Interviewer: A methionine sits in a loop of this target, with a leucine and a phenylalanine close by in the sequence. The protein is a bacterial DUF1499 domain-containing protein.

Target sequence: MSLFSCAGKRPSDLGVENGRLAACPSSPNCVSSEADDRIHGVPAFRLTTEPNRAWAAARQAVLDLPRTELVVDEPGYLHAECRSALMGFVDDLELHLRPDESRIEVRSASRLGYGDLGVNRRRVEGLRTNLRKLGRVE

Starting minibinder: NEKEKLKELIKMLVEEYEELMENGVEMIEEYIEMIIENIENPSEESEKEIEQLIEMIILQLIGAIEVTKVFLEKLKELIEKLLEQ

Folding the sequences together gives this model.
């Protein structure tokens, strides 16, 4: 159910299926480390520490994002809702740990609209910068 | 004070809108740089890539219009509340 006029409905198809996060739609309001194209693609978080240690830091970095709440919080997978301050937009952020590959896959997507004005890419790159400063990722 | 709180919310709303628009301009500039790169260093896929980038610019501009509409609606609501004070 939509809780706000601009929030949209929580997607029902998020999560990990066949070892992968959901694909981005054709619109440019989604970024994913599993996308191959320049519009949607972002690098995965390449780990420089033990995977569970990096995961704990990544989880905390997500919780430290403004107006962000975890919807799903599982070992090696999380889904967070990230809300705008006053305008009522909601974005869905997902992280998926691949411990054997020393990486965290990431997806950040807006629920409504056509373009996101770069918000999702900026969020992912902000997380990368934070985790790099903590010595957890490249 | 309710009046001062409403003024602060208006300031915060304007700042949020400005940040979104600045981000959007930066993204469109990146798409334009990619288009120029394809013009200067063409490949067999360059024409298709340019067409896709133009479409993405159009979609981002539609998004900017939607964000602007939401901003104006919320700004109107806050101004109306301020006038009631």
């Amino acid at each position: 159910m939509s809780l706000f006029s601009c929030a949209g409905k929580r997607p029902s198809d998020l999560g990990v299926e066949n070892g992968r996060l959901a694909a981005c739609p054709s619109s440019p309001n989604c970024v994913s480390s599993e996308a191959d194209d320049r519009i949607h693609g972002v690098p995965a978080f390449r780990l420089t520490t033990e995977p569970n240690r990096a995961w704990a830091a990544a989880r905390q970095a997500v919780l430290d994002l403004p107006r962000t709440e975890l919807v799903v919080d599982e070992p090696g997978y999380l889904h967070a809702e990230c809300r705008s301050a006053l305008m009522g937009f909601v974005d869905d952020l997902e992280l998926h740990l691949r411990p054997d590959e020393s990486r965290i896959e990431v997806r950040s997507a807006s629920r409504l609209g056509y373009g996101d004005l770069g918000v999702n890419r900026r969020r992912v790159e902000g997380l990368r910068t934070n985790l790099r400063k903590l010595g957890r990722v490249e | 004070n309710e009046k001062e709180k409403l003024k602060e919310l208006i300031k915060m709303l304007v700042e949020e809108y400005e940040e979104l628009m600045e981000n959007g301009v930066e993204m469109i500039e990146e798409y334009i740089e990619m288009i120029i790169e394809n013009i200067e260093n063409p490949s067999e896929e360059s024409e298709k890539e340019i067409e896709q980038l133009i479409e993405m610019i159009i979609l981002q501009l539609i998004g900017a219009i939607e964000v602007t509409k939401v901003f104006l609606e919320k700004l109107k609501e806050l101004i109306e509340k301020l006038l009631e004070q």

How do the two meet?

Designer: That residue is the target's Met87, and two binder helices reach its hydrophobic loop. They also meet the target's Pro28, its loop from Tyr114 to Gly118, and its Arg38 and Arg122. All structures and outcomes here are computed, and none is backed by experiment.

Interviewer: The first trial changes the binder by M34D/G63L. What do those residues touch?

Designer: Met34, in the first helix, lies against the target's Arg38, and Gly63, in the second, grazes its Gly115. The modelled interaction gets weaker. Asp34 forms a salt bridge with Arg38 and Leu63 contacts the target's Gly115, Asp116 and Leu117, but the binder's Val70 loses the target's Phe89. Either change could be responsible.

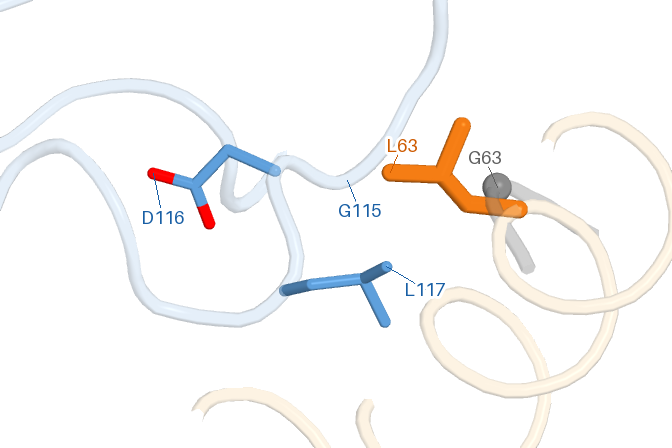
G63L beside Gly115, Asp116 and Leu117, with the old side chain gray, the new one orange and target residues blue. The close-ups each come from a single predicted structure, whose polar contacts are dashed; some don't hold up in repeat predictions, and the text doesn't count them.

Interviewer: What about V70I?

Designer: Val70, in the second helix, rests on the target's Cys6, Met87 and Phe89. Predicted affinity holds steady. Isoleucine keeps the latter two, so either branched hydrophobic side chain seems to fit.

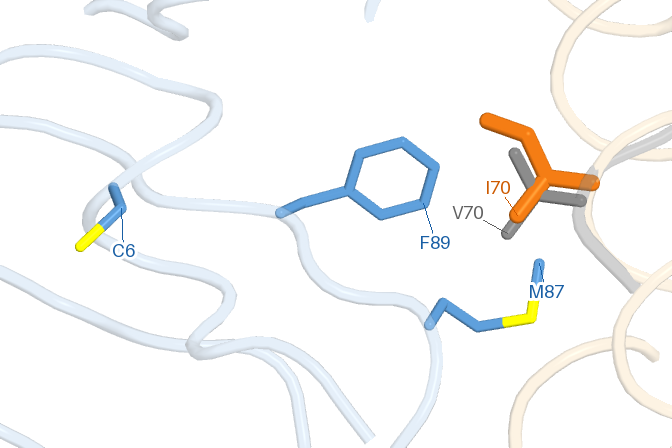
V70I with the target's Cys6, Met87 and Phe89.

Interviewer: And L20F/E26M?

Designer: In the first helix, Leu20 brushes the target's Met87, Leu117 and Val119, while Glu26 pairs with its Arg122. The design is level by the score. Phe20 packs against all three, plus the target's Ser84 and Phe89, but Met26 has no lasting contact. Added packing may offset the lost salt bridge, or neither may matter much.

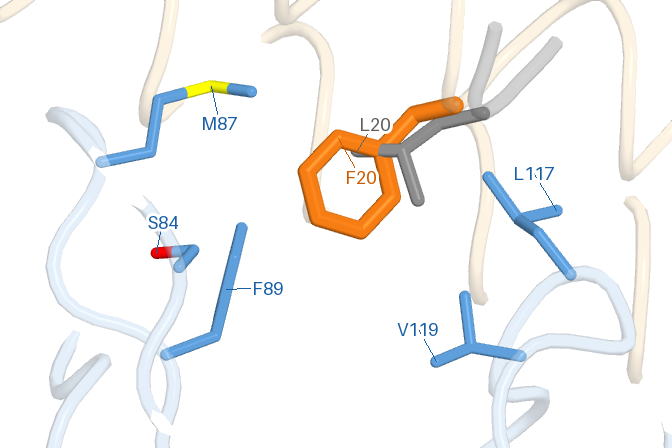
L20F among the target's Ser84, Met87, Phe89, Leu117 and Val119.

Interviewer: How does E16W/G24V fare?

Designer: Both are in the first helix. Glu16 hydrogen-bonds to the backbone of the target's Leu86 and touches Ala85 and Met87; Gly24 just reaches its Leu117. Predicted affinity decreases sharply. Trp16 contacts only Leu86, without the hydrogen bond, and Val24 presses on Leu117. Losing a polar anchor or crowding a close approach could each explain it.

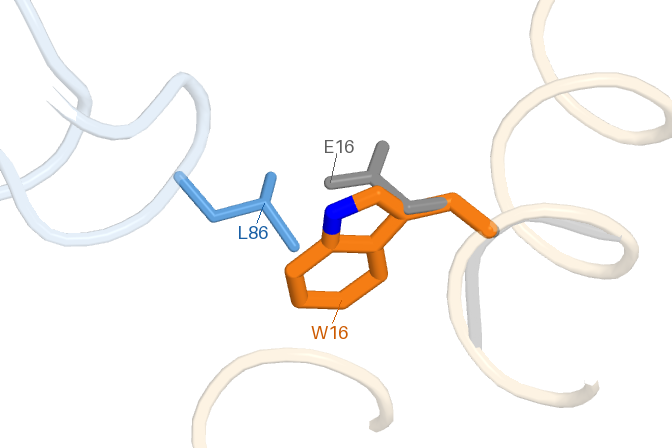
E16W near the target's Leu86, with the old binder laid onto the new pose.

Interviewer: What happens with N38D?

Designer: The binder's Asn38, in the first helix, has no stable contact with the target. The modelled interaction gets stronger, and this becomes the running best. Asp38 forms a salt bridge with the target's Arg38, probably because it supplies a complementary charge with almost no difference in shape.

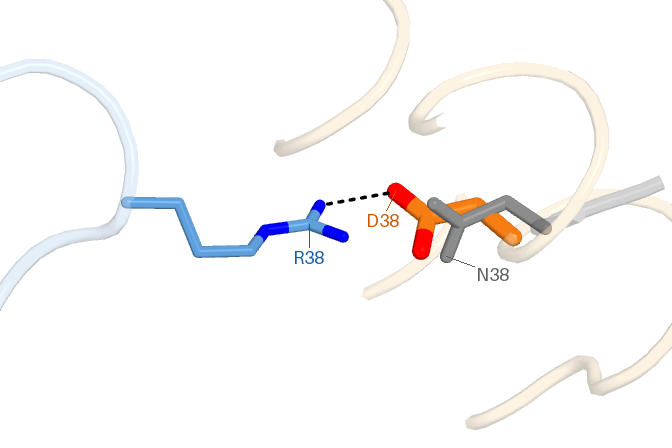
N38D with the target's Arg38.

Interviewer: Then G24R?

Designer: Gly24 now shares a backbone-to-backbone hydrogen bond with the target's Leu117. The change is computed to be unfavorable. Arg24 keeps that bond and adds packing on Leu117, so the contacts don't explain the decline. With the earlier valine, it suggests this spot has little room for a side chain.

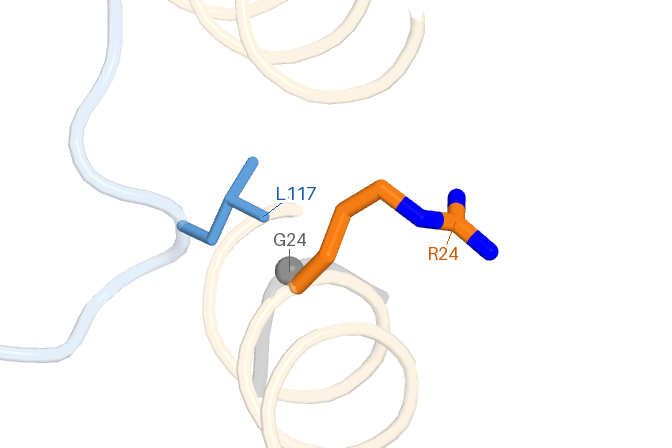
G24R beside the target's Leu117.

Interviewer: What does M12V do?

Designer: Met12, in the first helix, only skims the target's Leu86. No real shift in affinity is expected. Val12 sits more firmly against Leu86, but the position seems peripheral.

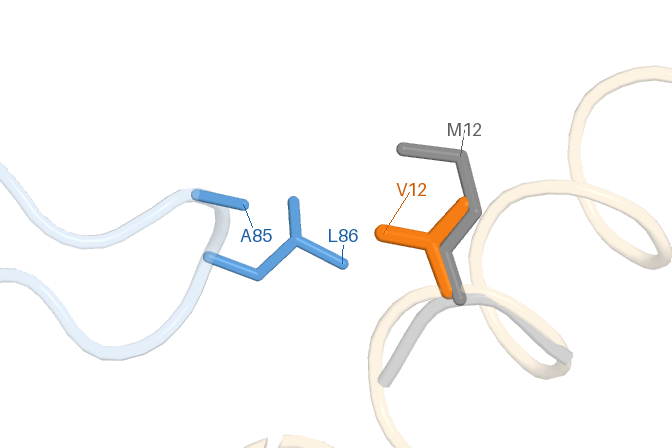
M12V near the target's Ala85 and Leu86.

Interviewer: And F71Y?

Designer: Phe71, in the second helix, leans on the target's Met87. The modelled interaction gets much weaker. Tyr71 still touches Met87, but the binder's Leu13 loses it, and the binder's Glu16 loses both its Ala85 contact and its bond to the Leu86 backbone. The added hydroxyl may be poorly accommodated there, disturbing how the neighbors meet that target loop.

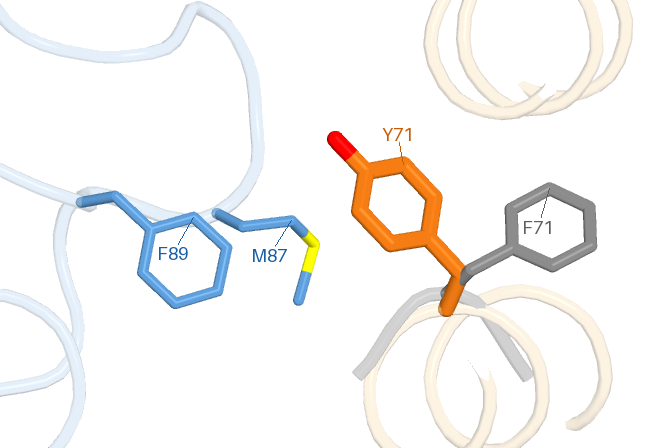
F71Y with the target's Met87 and Phe89.

Interviewer: Where does N23T/G63T lead?

Designer: Asn23, in the first helix, touches and hydrogen-bonds to the target's Arg122, and Gly63 lightly meets its Gly115 and Leu117. The pair is expected to enhance affinity and joins the running best. Thr23 retains the Arg122 contacts and adds the target's Gly118. Thr63 fits against Gly115 and Leu117 and hydrogen-bonds to the Gly115 backbone, though the binder's Leu59 gives up its own bond there. Threonine can both pack and bond, which may suit this loop, but the credit can't be divided.

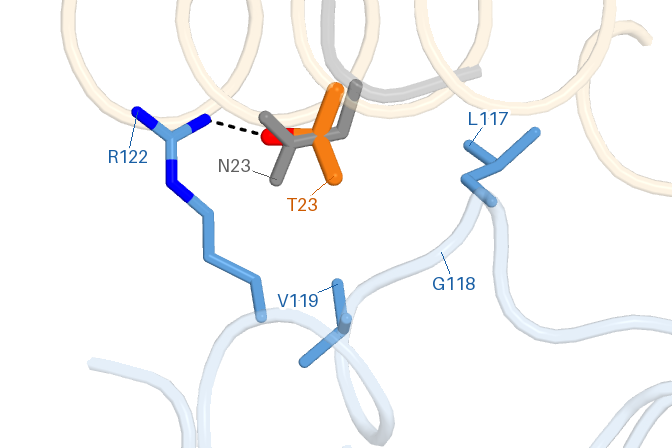
N23T with the target's Leu117, Gly118, Val119 and Arg122.

Interviewer: What about M27Q/Q52K?

Designer: Met27, in the first helix, covers the target's Leu117 and Gly118; Gln52, in the second, hardly reaches its Ile39. The result is superior by the score, so both changes carry forward. Gln27 keeps only Gly118, and Lys52 lies against Ile39. The binder's Glu19 gains a salt bridge to Arg122 and its Gln60 a hydrogen bond to Asp116, while its Glu37 loses Arg38. The benefit may come from these indirect shifts.

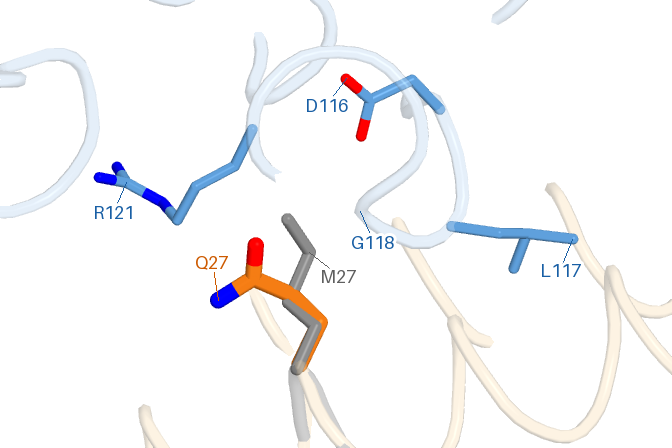
M27Q near the target's Asp116, Leu117, Gly118 and Arg121.

Interviewer: How about E30Y/Q60V?

Designer: Glu30, in the first helix, grazes the target's Arg121. Gln60, in the second, hydrogen-bonds to the backbones of the target's Pro28, Asp116 and Leu117, has that further bond to Asp116, and touches Pro28 and Gly115. Predicted affinity decreases. Tyr30 packs against Arg121 and bonds to it, but Val60 merely brushes Leu117, and the binder's Thr63 loses its bond to Gly115. Removing the glutamine's polar network is the likelier cause.

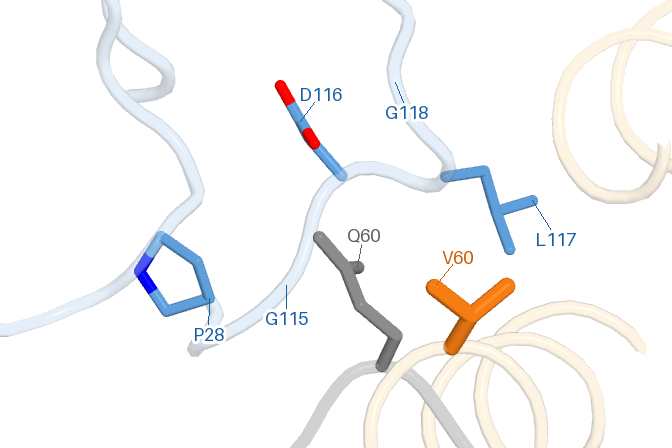
Q60V with the target's Pro28, Gly115, Asp116, Leu117 and Gly118.

Interviewer: And M12E/T23D?

Designer: Met12 skims the target's Leu86, while Thr23 contacts its Gly118 and Arg122, hydrogen-bonding to the latter. Together the changes are expected to reduce affinity. Glu12 stays marginal, and Asp23 makes a salt bridge with Arg122 but leaves Gly118. The binder's Glu19 and Glu26 already pair with that arginine, so another acid may add little, though Glu12 could share the blame.

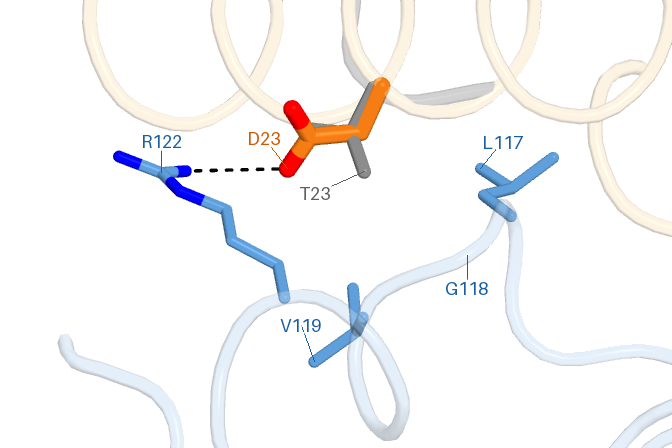
T23D with the target's Leu117, Gly118, Val119 and Arg122.

Interviewer: What comes of M34R/Q60I?

Designer: Met34 rests on the target's Arg38, and Gln60 bonds to its Pro28, Asp116 and Leu117. This design is far inferior by the score. Arg34 puts a positive charge beside Arg38, and the binder's Asp38 loses its salt bridge. Ile60, like valine, barely reaches Leu117. Repulsion and missing hydrogen bonds plausibly both contribute.

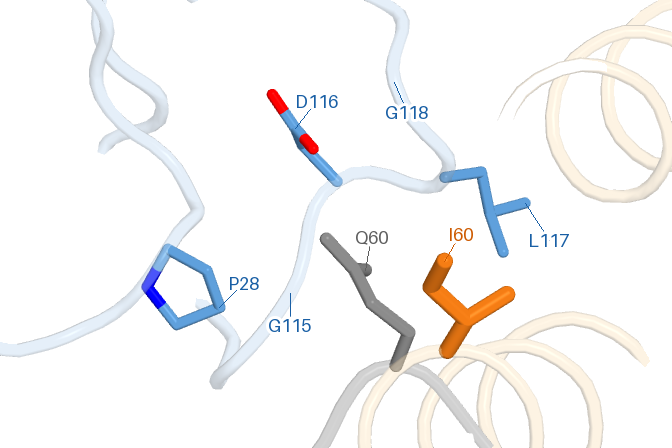
Q60I with the target's Pro28, Gly115, Asp116, Leu117 and Gly118.

Interviewer: And L59F/T63I?

Designer: Leu59, in the second helix, touches the target's Pro28 and Tyr114, and Thr63 bonds to its Gly115 backbone. The pair is computed to be strongly unfavorable. Phe59 keeps only Tyr114, Ile63 packs without the hydrogen bond, and the binder's Gln60 comes away from Pro28. Extra bulk on either side of the glutamine may unseat it.

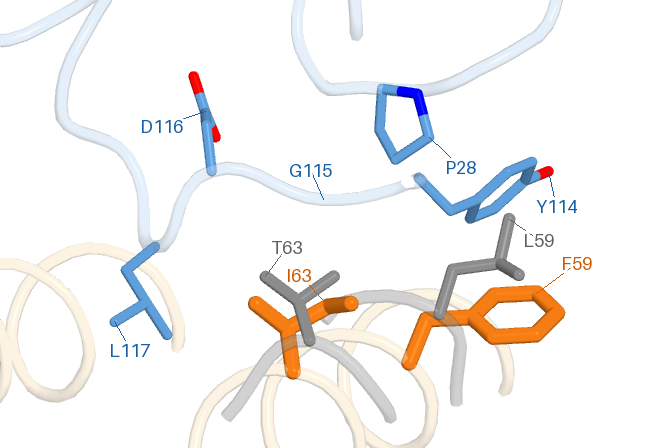
L59F/T63I with the target's Pro28, Tyr114, Gly115, Asp116 and Leu117.

Interviewer: What does E73V do?

Designer: Glu73, in the second helix, makes no persistent contact with the target. The modelled interaction is essentially unchanged. Valine makes none either, as fits a position outside the interface.

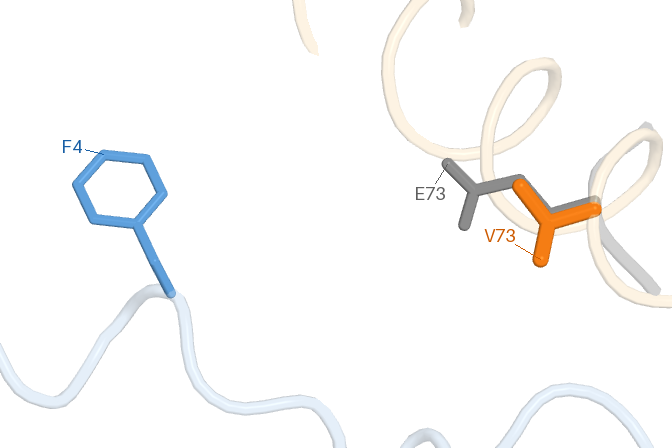
E73V with the target's Phe4.

Interviewer: And E26Q/K74V?

Designer: Glu26 pairs with the target's Arg122, and Lys74, in the second helix, lies along its Phe4, Leu86 and Met87. Predicted affinity stays about the same. Gln26 loses the salt bridge, and Val74 only grazes the target's Leu3 and Leu86. Both original contacts seem dispensable, although new ones from the binder's Glu16 and Glu77 may compensate.

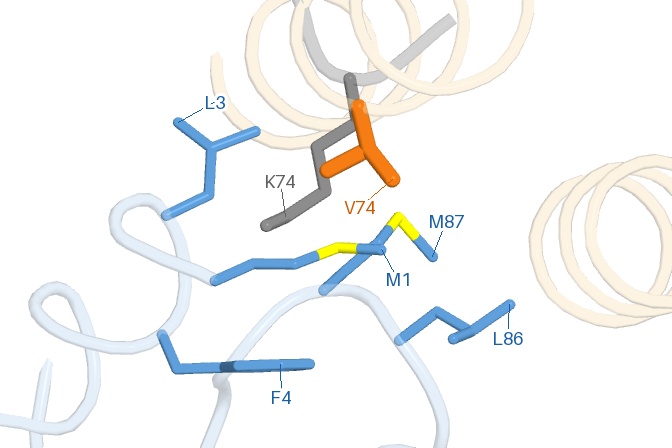
K74V near the target's Met1, Leu3, Phe4, Leu86 and Met87.

Interviewer: Which design is best overall?

Designer: The one carrying N23T/M27Q/N38D/Q52K/G63T. It is far superior to the start by the score, and its interface is predicted with confidence.

Final sequence: NEKEKLKELIKMLVEEYEELMETGVEQIEEYIEMIIEDIENPSEESEKEIEKLIEMIILQLITAIEVTKVFLEKLKELIEKLLEQ

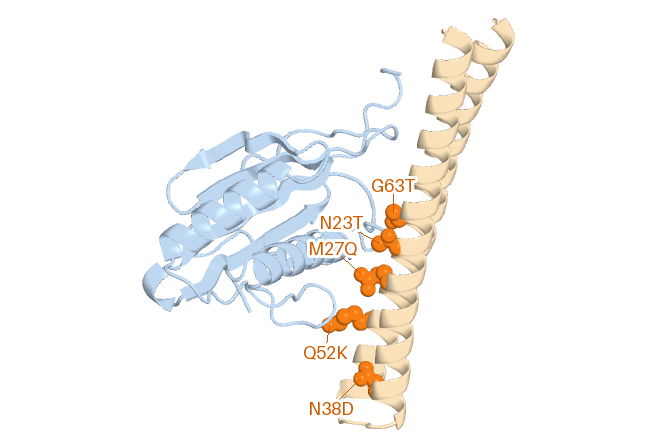
The whole final complex, with the target pale blue, the binder pale orange and side chains that differ from the start as orange spheres.

Interviewer: So what does this target want from a binder?

Designer: The predictions favor polar side chains that bond to its loop backbones: the binder's Gln60 at Pro28, Asp116 and Leu117, Thr63 at Gly115, and Glu16 at Ala85 and Leu86. They favor Asp38 opposite the target's Arg38, and Thr23 beside its Arg122. Hydrophobic binder residues supply the packing, with Leu59 on Pro28 and Tyr114, and Leu13, Val67 and Val70 around Met87. Much of this is inferred from paired changes.

On the binder, the predictions argue against tyrosine at 71 and arginine at 24 most directly. Less certainly, they disfavor valine at 24, hydrophobic replacements at 16, 60 or 63, more bulk at 59, aspartate at 23, and either charge at 34. Positions 26, 73 and 74 look tolerant.